# Substitutions in a nanobody directed at a DUF4258 protein

The target is a DUF4258 domain-containing protein from Methanosarcinales.

Target sequence: MWKADIEHAIIHGEIIEEYEEDKPYPSCLIYGKDKKGDPIHIVCAFSSTIRVITIYHPDENKWIEYKRRK

Starting nanobody: QVQLVESVGGLVQPGDSLRLSCAASGPTSSYRTMAWFRQVPGKEREFVSHILIFDGTKYADSVEGRFTISRDSAKRTVYLQMNTLAPEDTAAYYCAAVGGLLLDYRPESDYASWGQGTLVTVSS

Backbone model:
């Protein structure tokens, strides 16, 4: 069960990276915002269902506008 | 804003095939989840098919085996190939998109962008 703000970010956010070759399942990186409006990154994997693997606040020193790697 | 432009529909005979297309345009190139819905006048809009990132597909039971969703990522276009059409397939067909992912079957209110709709009529 996921909090509503995480679910909203997954559905209405933006897929910024795709990891089709990930094992055991392909995955992607989603940019969205939490309930405070702060940027978050969500990694989702694609098995028999879609699963959230990790959620984190992106490091502004590693990301341009939180969407593109420096 | 993402804009979705559907192809022209048509009037066909039972058993015929028809292919619809939906082209996406706008300021971002990240639209990986797109869907088709249809609506018979006087009824609620119903899910037909979706295509996800990595080309995962799903179909409503009523069209599975007859309809095929596919995508040309270079043209940012999704297609719905409709084979073995029957009068019950008569409806306005709408394409829809989200910026992110669909977690499960989602209500139509979760889709951020919609096409104008195109009428497909299968004669009885």
């Amino acid at each position: 069960m996921w909090k509503a703000d995480i679910e909203h970010a997954i559905i209405h956010g933006e897929i910024i990276e795709e990891y089709e070759e990930d094992k055991p399942y392909p995955s992607c990186l989603i940019y969205g915002k939490d309930k405070k409006g702060d940027p978050i990154h969500i990694v989702c994997a694609f098995s028999s269902t879609i699963r959230v693997i990790t959620i984190y606040h992106p490091d502004e020193n590693k990301w341009i506008e939180y969407k593109r790697r420096k | 804003q993402v804009q979705l432009v559907e192809s022209v529909g048509g009037l066909v005979q039972p058993g015929d095939s028809l292919r619809l297309s939906c082209a996406a345009s706008g300021p971002t190139s990240s639209y990986r989840t797109m869907a088709w819905f249809r609506q018979v006048p006087g009824k609620e809009r119903e899910f037909v098919s979706h295509i996800l990132i990595f080309d995962g597909t799903k179909y409503a039971d009523s069209v599975e085996g007859r309809f095929t969703i596919s995508r040309d990522s270079a043209k940012r276009t999704v297609y719905l190939q409709m084979n073995t059409l029957a009068p019950e397939d008569t409806a306005a067909y709408y394409c829809a998109a989200v910026g992110g992912l669909l977690l499960d079957y989602r209500p139509e209110s979760d889709y951020a962008s919609w096409g104008q709709g195109t009428l497909v009529t299968v004669s009885s």

The target site combines a helix bearing E7, I10 and I11 with strands that present I15, C28, I30, C44, F46 and I50, a largely hydrophobic surface bordered by E18. Numbering is sequential along each chain and follows no antibody scheme. All substitutions are in the nanobody. The structures and binding effects described here are computed, with none measured experimentally.

## I53→L

In CDR2, I53 rests against target I15, E18, C28 and F46. The leucine mutant is predicted to bind better and becomes the running best. Leucine touches the same residues, so the contacts do not explain the gain, although moving the branch away from the backbone may ease the fit.

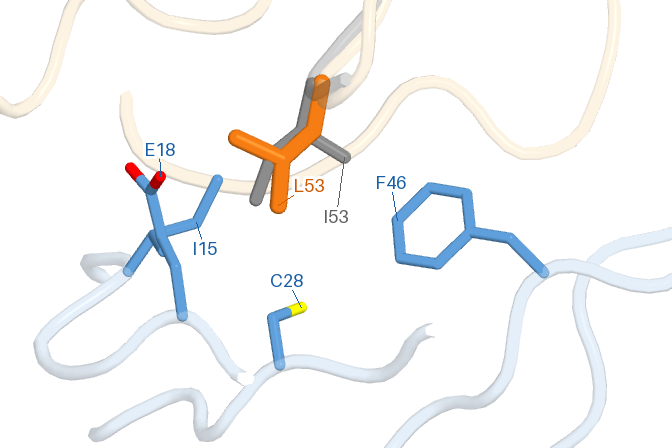
I53→L beside target I15, E18, C28 and F46, with the old side chain gray, the new one orange and target residues blue. Each close-up shows one of several predicted models, with close polar atoms joined by dashes; the discussion ignores those that don't recur across predictions.

## G56→R

G56, also in CDR2, has no stable contact with the target. Predicted binding is about the same with arginine, which is not kept. R56 reaches target F46 and hydrogen-bonds to the S47 and S48 backbone. However, binder L101 loses its packing against target I10 and C28, and binder L103 leaves target E7, perhaps offsetting the gains.

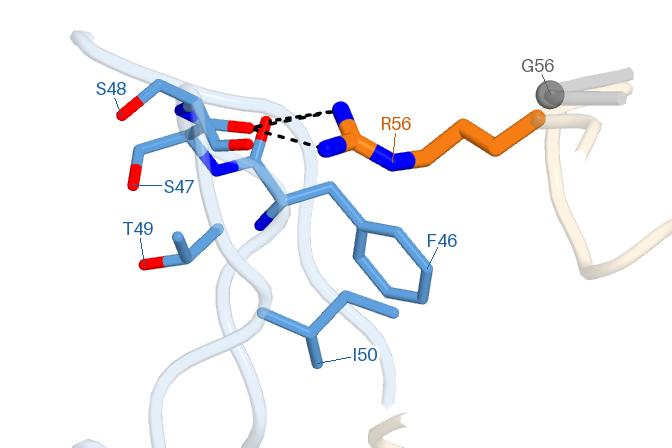
G56→R with target F46, S47, S48, T49 and I50.

## D110→G

D110 in CDR3 only grazes target I11 and H12. With glycine, the nanobody is predicted to bind far worse, and aspartate stays. No reliable bound arrangement emerges. Such light contacts hardly explain the loss, suggesting that aspartate may support the loop's shape.

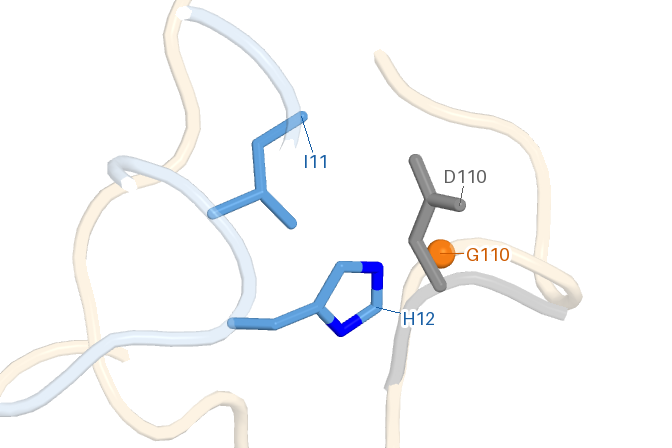
D110→G with target I11 and H12.

## G100→D

The backbone of CDR3 residue G100 hydrogen-bonds to that of target I11 and G13. The mutant is predicted to bind far worse and is discarded. It cannot be placed confidently on the target, plausibly because closely paired backbones leave little room for a side chain, especially a charged one.

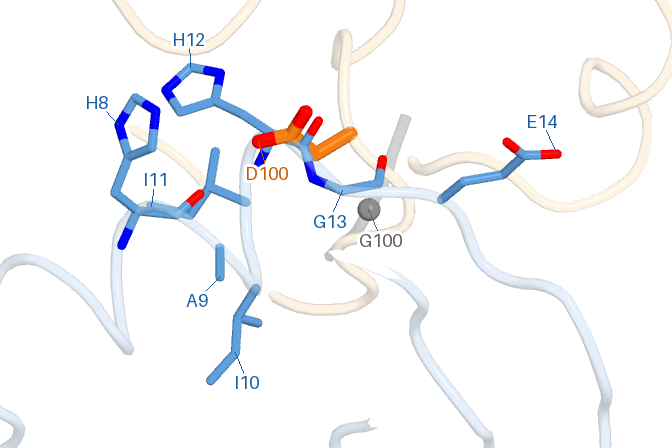
G100→D laid onto the earlier design's pose, with target H8 through E14.

## D110→V

Valine replaces the aspartate that brushes target I11 and H12. Binding is predicted to be far worse, so the running best stands. The modelled complex is uncertain. Since valine fares no better than glycine, simply having a side chain of similar size seems insufficient.

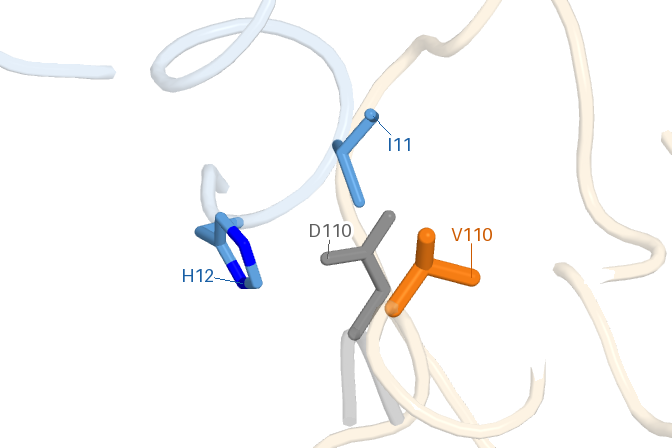
D110→V laid onto the earlier design's pose, with target I11 and H12.

## L102→I

L102 in CDR3 makes marginal contact with target I50. This mutant is predicted to bind better, and I102 joins L53 in the running best. Isoleucine has no persistent target contact, but binder L103 gains target F46 and T49, and binder R32 hydrogen-bonds to the target I15 backbone, while some packing elsewhere is lost. The benefit may be indirect, with β-branching adjusting the loop.

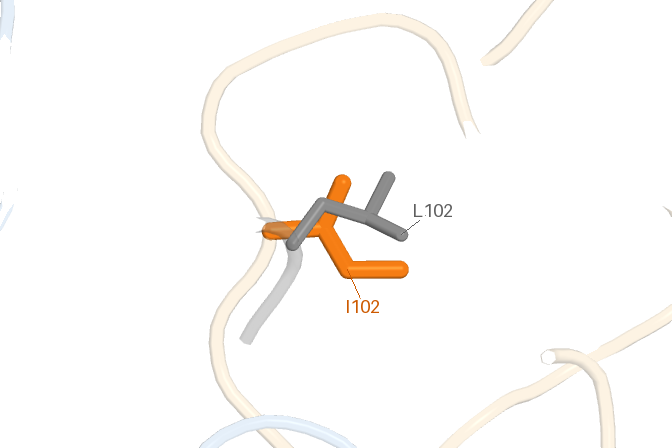
L102→I, with no target residue near enough to draw.

## D110→I

D110 now lies against target I11 and H12. The isoleucine mutant is predicted to bind worse and is set aside. I110 retains only target I11, and binder S29 loses a hydrogen bond to target E14. Hydrophobic contact apparently cannot replace what the carboxylate provides.

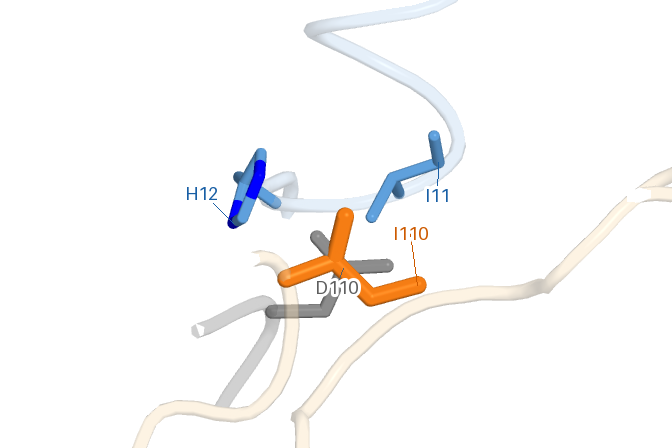
D110→I with target I11 and H12.

## G99→A and D110→Y

In CDR3, G99 shares a backbone hydrogen bond with target I15, while D110 touches target I11 and H12. The double mutant is predicted to bind far worse, and neither substitution is retained. It yields no dependable complex. Crowding at 99 or lost charge at 110 could be responsible, but this pair cannot separate them.

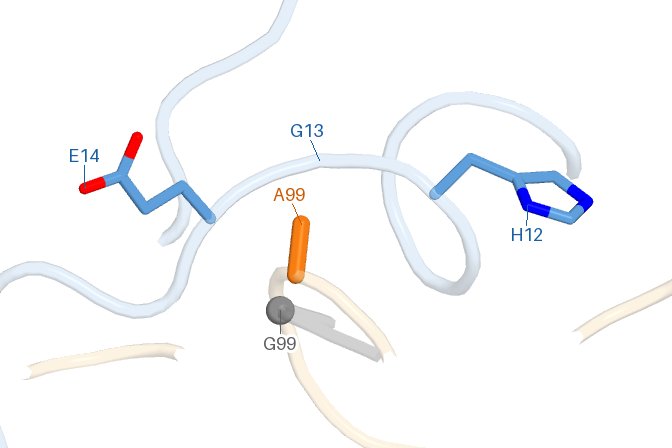
G99→A laid onto the earlier design's pose, with target H12, G13 and E14.

## L103→I and D110→E

CDR3 residue L103 contacts target F46, T49 and I50, and D110 meets target I11 and H12. Together, these substitutions leave predicted binding essentially unchanged and are not adopted. I103 keeps the same partners, while E110 only skims its own. Both preserve side-chain chemistry, consistent with a need for negative charge at 110.

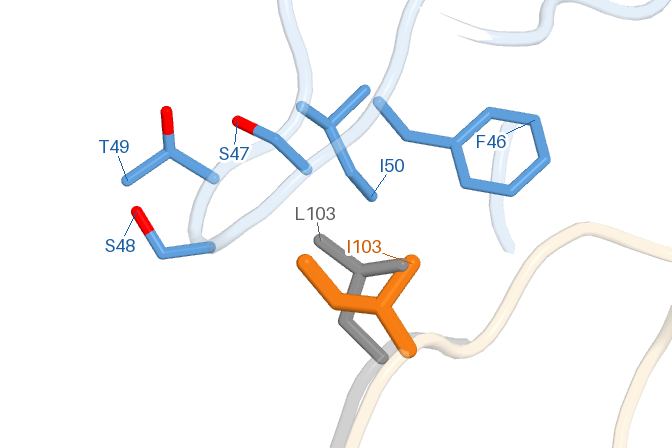
L103→I with target F46, S47, S48, T49 and I50.

## D110→Y

Here tyrosine alone replaces the aspartate beside target I11 and H12. The mutant is predicted to bind far worse and is dropped. Its placement is again unresolved. Tyrosine thus suffices for a large loss, leaving the separate effect of G99→A unknown.

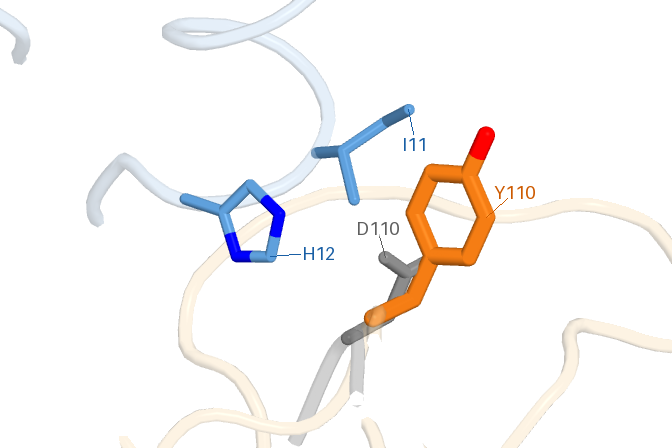
D110→Y with target I11 and H12.

## G99→S

Serine adds a small polar side chain where G99 pairs with the target I15 backbone. The nanobody is predicted to bind worse, so glycine remains. S99 hydrogen-bonds to the backbone of target H12 and G13, but both it and binder R32 lose their bonds to target I15. The new bonds may pull the loop out of a more favorable alignment.

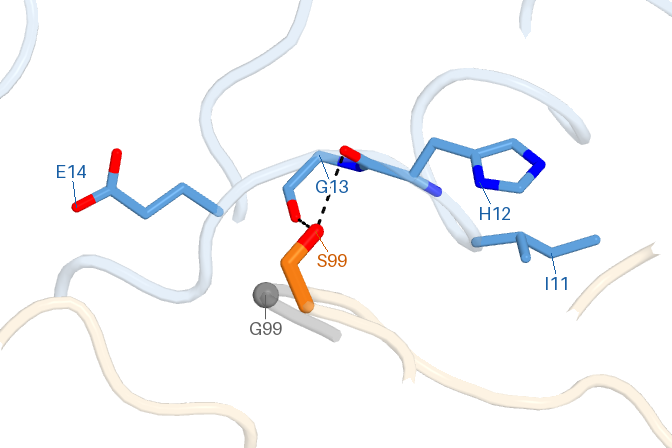
G99→S with target I11, H12, G13 and E14.

## L101→Y and L103→E

L101 in CDR3 pairs its backbone with target I10 and nestles among target I15, C28, I30, F46 and I50. Binder L103 covers target F46, T49 and I50. Far worse binding is predicted, and both leucines stay. No convincing complex forms. Tyrosine may overfill the hydrophobic patch and glutamate may bury a charge, though neither is tested alone.

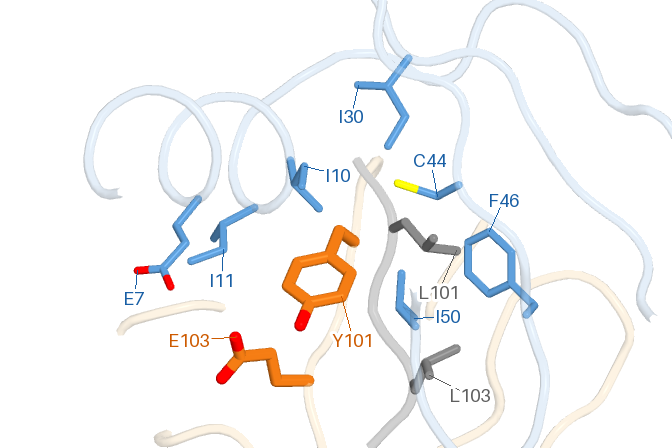
L101→Y and L103→E with target E7, I10, I11, I30, C44, F46 and I50.

## G56→R in the I102 background

G56 still lacks a steady target partner. This time the arginine mutant is predicted to bind better and becomes the running best. R56 lies against target F46 and hydrogen-bonds to its backbone and those of S47 and S48. Binder L53 and F54 regain target I15 and S27, respectively, although other contacts lapse, including the bond from binder G99 to target I15. Arginine's long reach suits exposed backbone carbonyls, but its value seems to depend on I102, the only sequence difference from its earlier test.

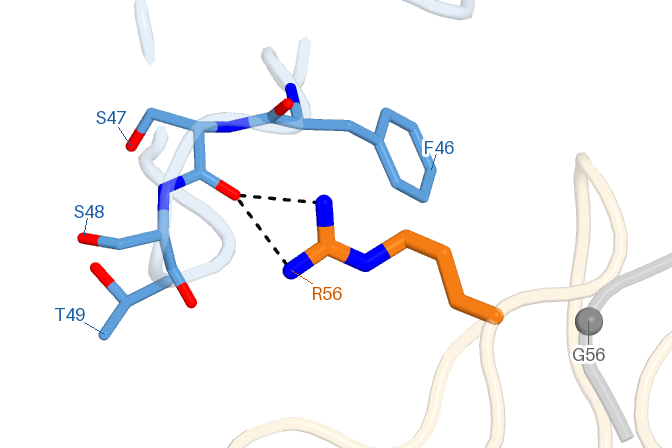
G56→R with target F46, S47, S48 and T49.

## D110→Y in the R56 background

In this running best, D110 touches only target I11. Tyrosine is again predicted to make binding far worse and is rejected. Y110 keeps that contact, while interactions elsewhere are both gained and lost. The contacts do not account for the size of the effect, which may again reflect the missing carboxylate.

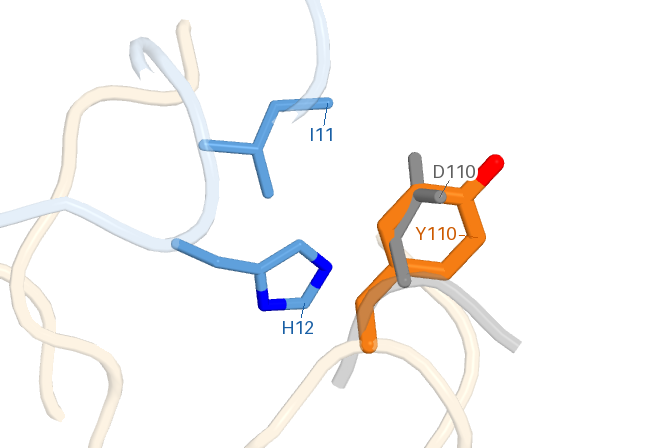
D110→Y beside target I11 and H12.

## P107→S

P107 in CDR3 makes no lasting contact with the target. The serine mutant is predicted to bind far worse, so proline is kept. No bound position can be assigned with confidence. Proline restricts the backbone and probably helps hold CDR3 in its binding shape.

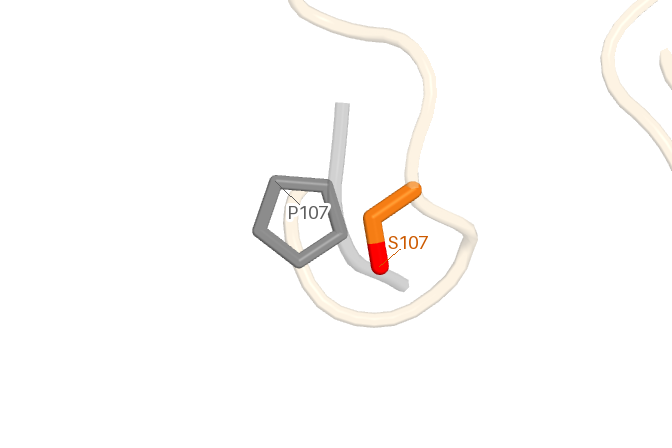
P107→S, with no target residue near enough to draw.

## D104→N and Y105→D

Neither of these CDR3 residues consistently touches the target. The double mutant is predicted to bind better, and both substitutions enter the running best. The new residues also lack steady contacts, while binder L103 trades target W2 for E7. Shifting the negative charge or removing the aromatic ring may settle the loop, but neither substitution can be credited alone.

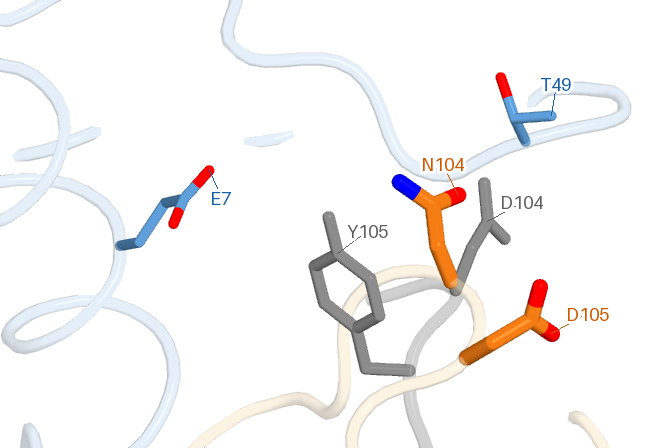
D104→N and Y105→D with target E7 and T49.

## L53→Y

L53 sits against target I15, E18, C28 and F46. With tyrosine, the design is predicted to bind far worse, and leucine is retained. Y53 holds only target F46, and binder R56 loses its bonds to target S47 and S48. A space that accepts isoleucine and leucine appears too small for the ring, which may displace CDR2.

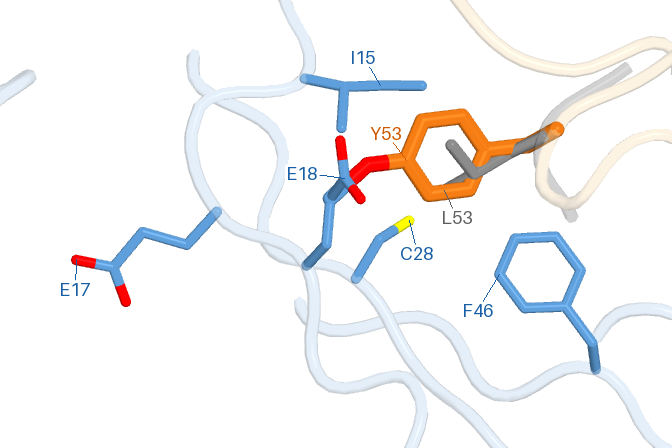
L53→Y with target I15, E17, E18, C28 and F46.

## I53→L, G56→R, L102→I, D104→N and Y105→D together

The best design overall carries these five substitutions. It is predicted to bind far better than the starting nanobody, with a confidently modelled interface.

Final sequence: QVQLVESVGGLVQPGDSLRLSCAASGPTSSYRTMAWFRQVPGKEREFVSHILLFDRTKYADSVEGRFTISRDSAKRTVYLQMNTLAPEDTAAYYCAAVGGLILNDRPESDYASWGQGTLVTVSS

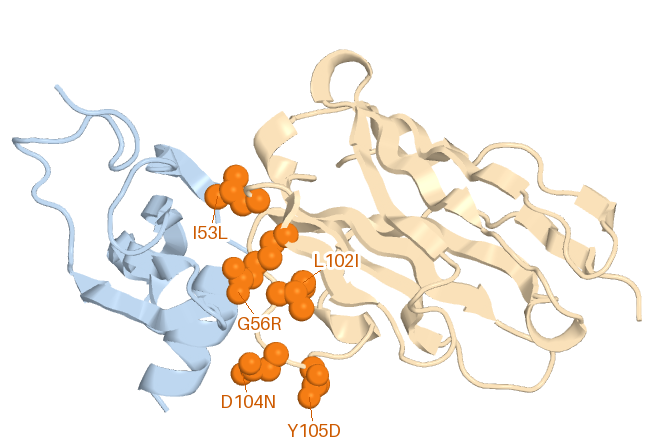
The final complex, with the target pale blue, the binder pale orange and side chains that differ from the start as orange spheres.

The predictions favor aliphatic side chains over this target's hydrophobic surface: binder L53 against target I15, C28 and F46, binder L101 among target I10, I15, I30, C44, F46 and I50, and leucine or isoleucine at binder 103. Binder F54 adds aromatic packing around target P26 and F46, while the backbones of binder G100 and L101 bond to the target helix. Arginines serve the polar margins, with binder R32 and R106 forming salt bridges to target E18 and E7, and binder R56 bonding to the target S47 and S48 backbone.

Within CDR3, the predictions also favor glycines at 99 and 100, I102, the N104 and D105 pair, P107 and an acidic residue at 110, even though several scarcely meet the target. They argue against adding side chains at those glycines, placing tyrosine at 53, combining tyrosine at 101 with glutamate at 103, or giving up the proline at 107 or the negative charge at 110.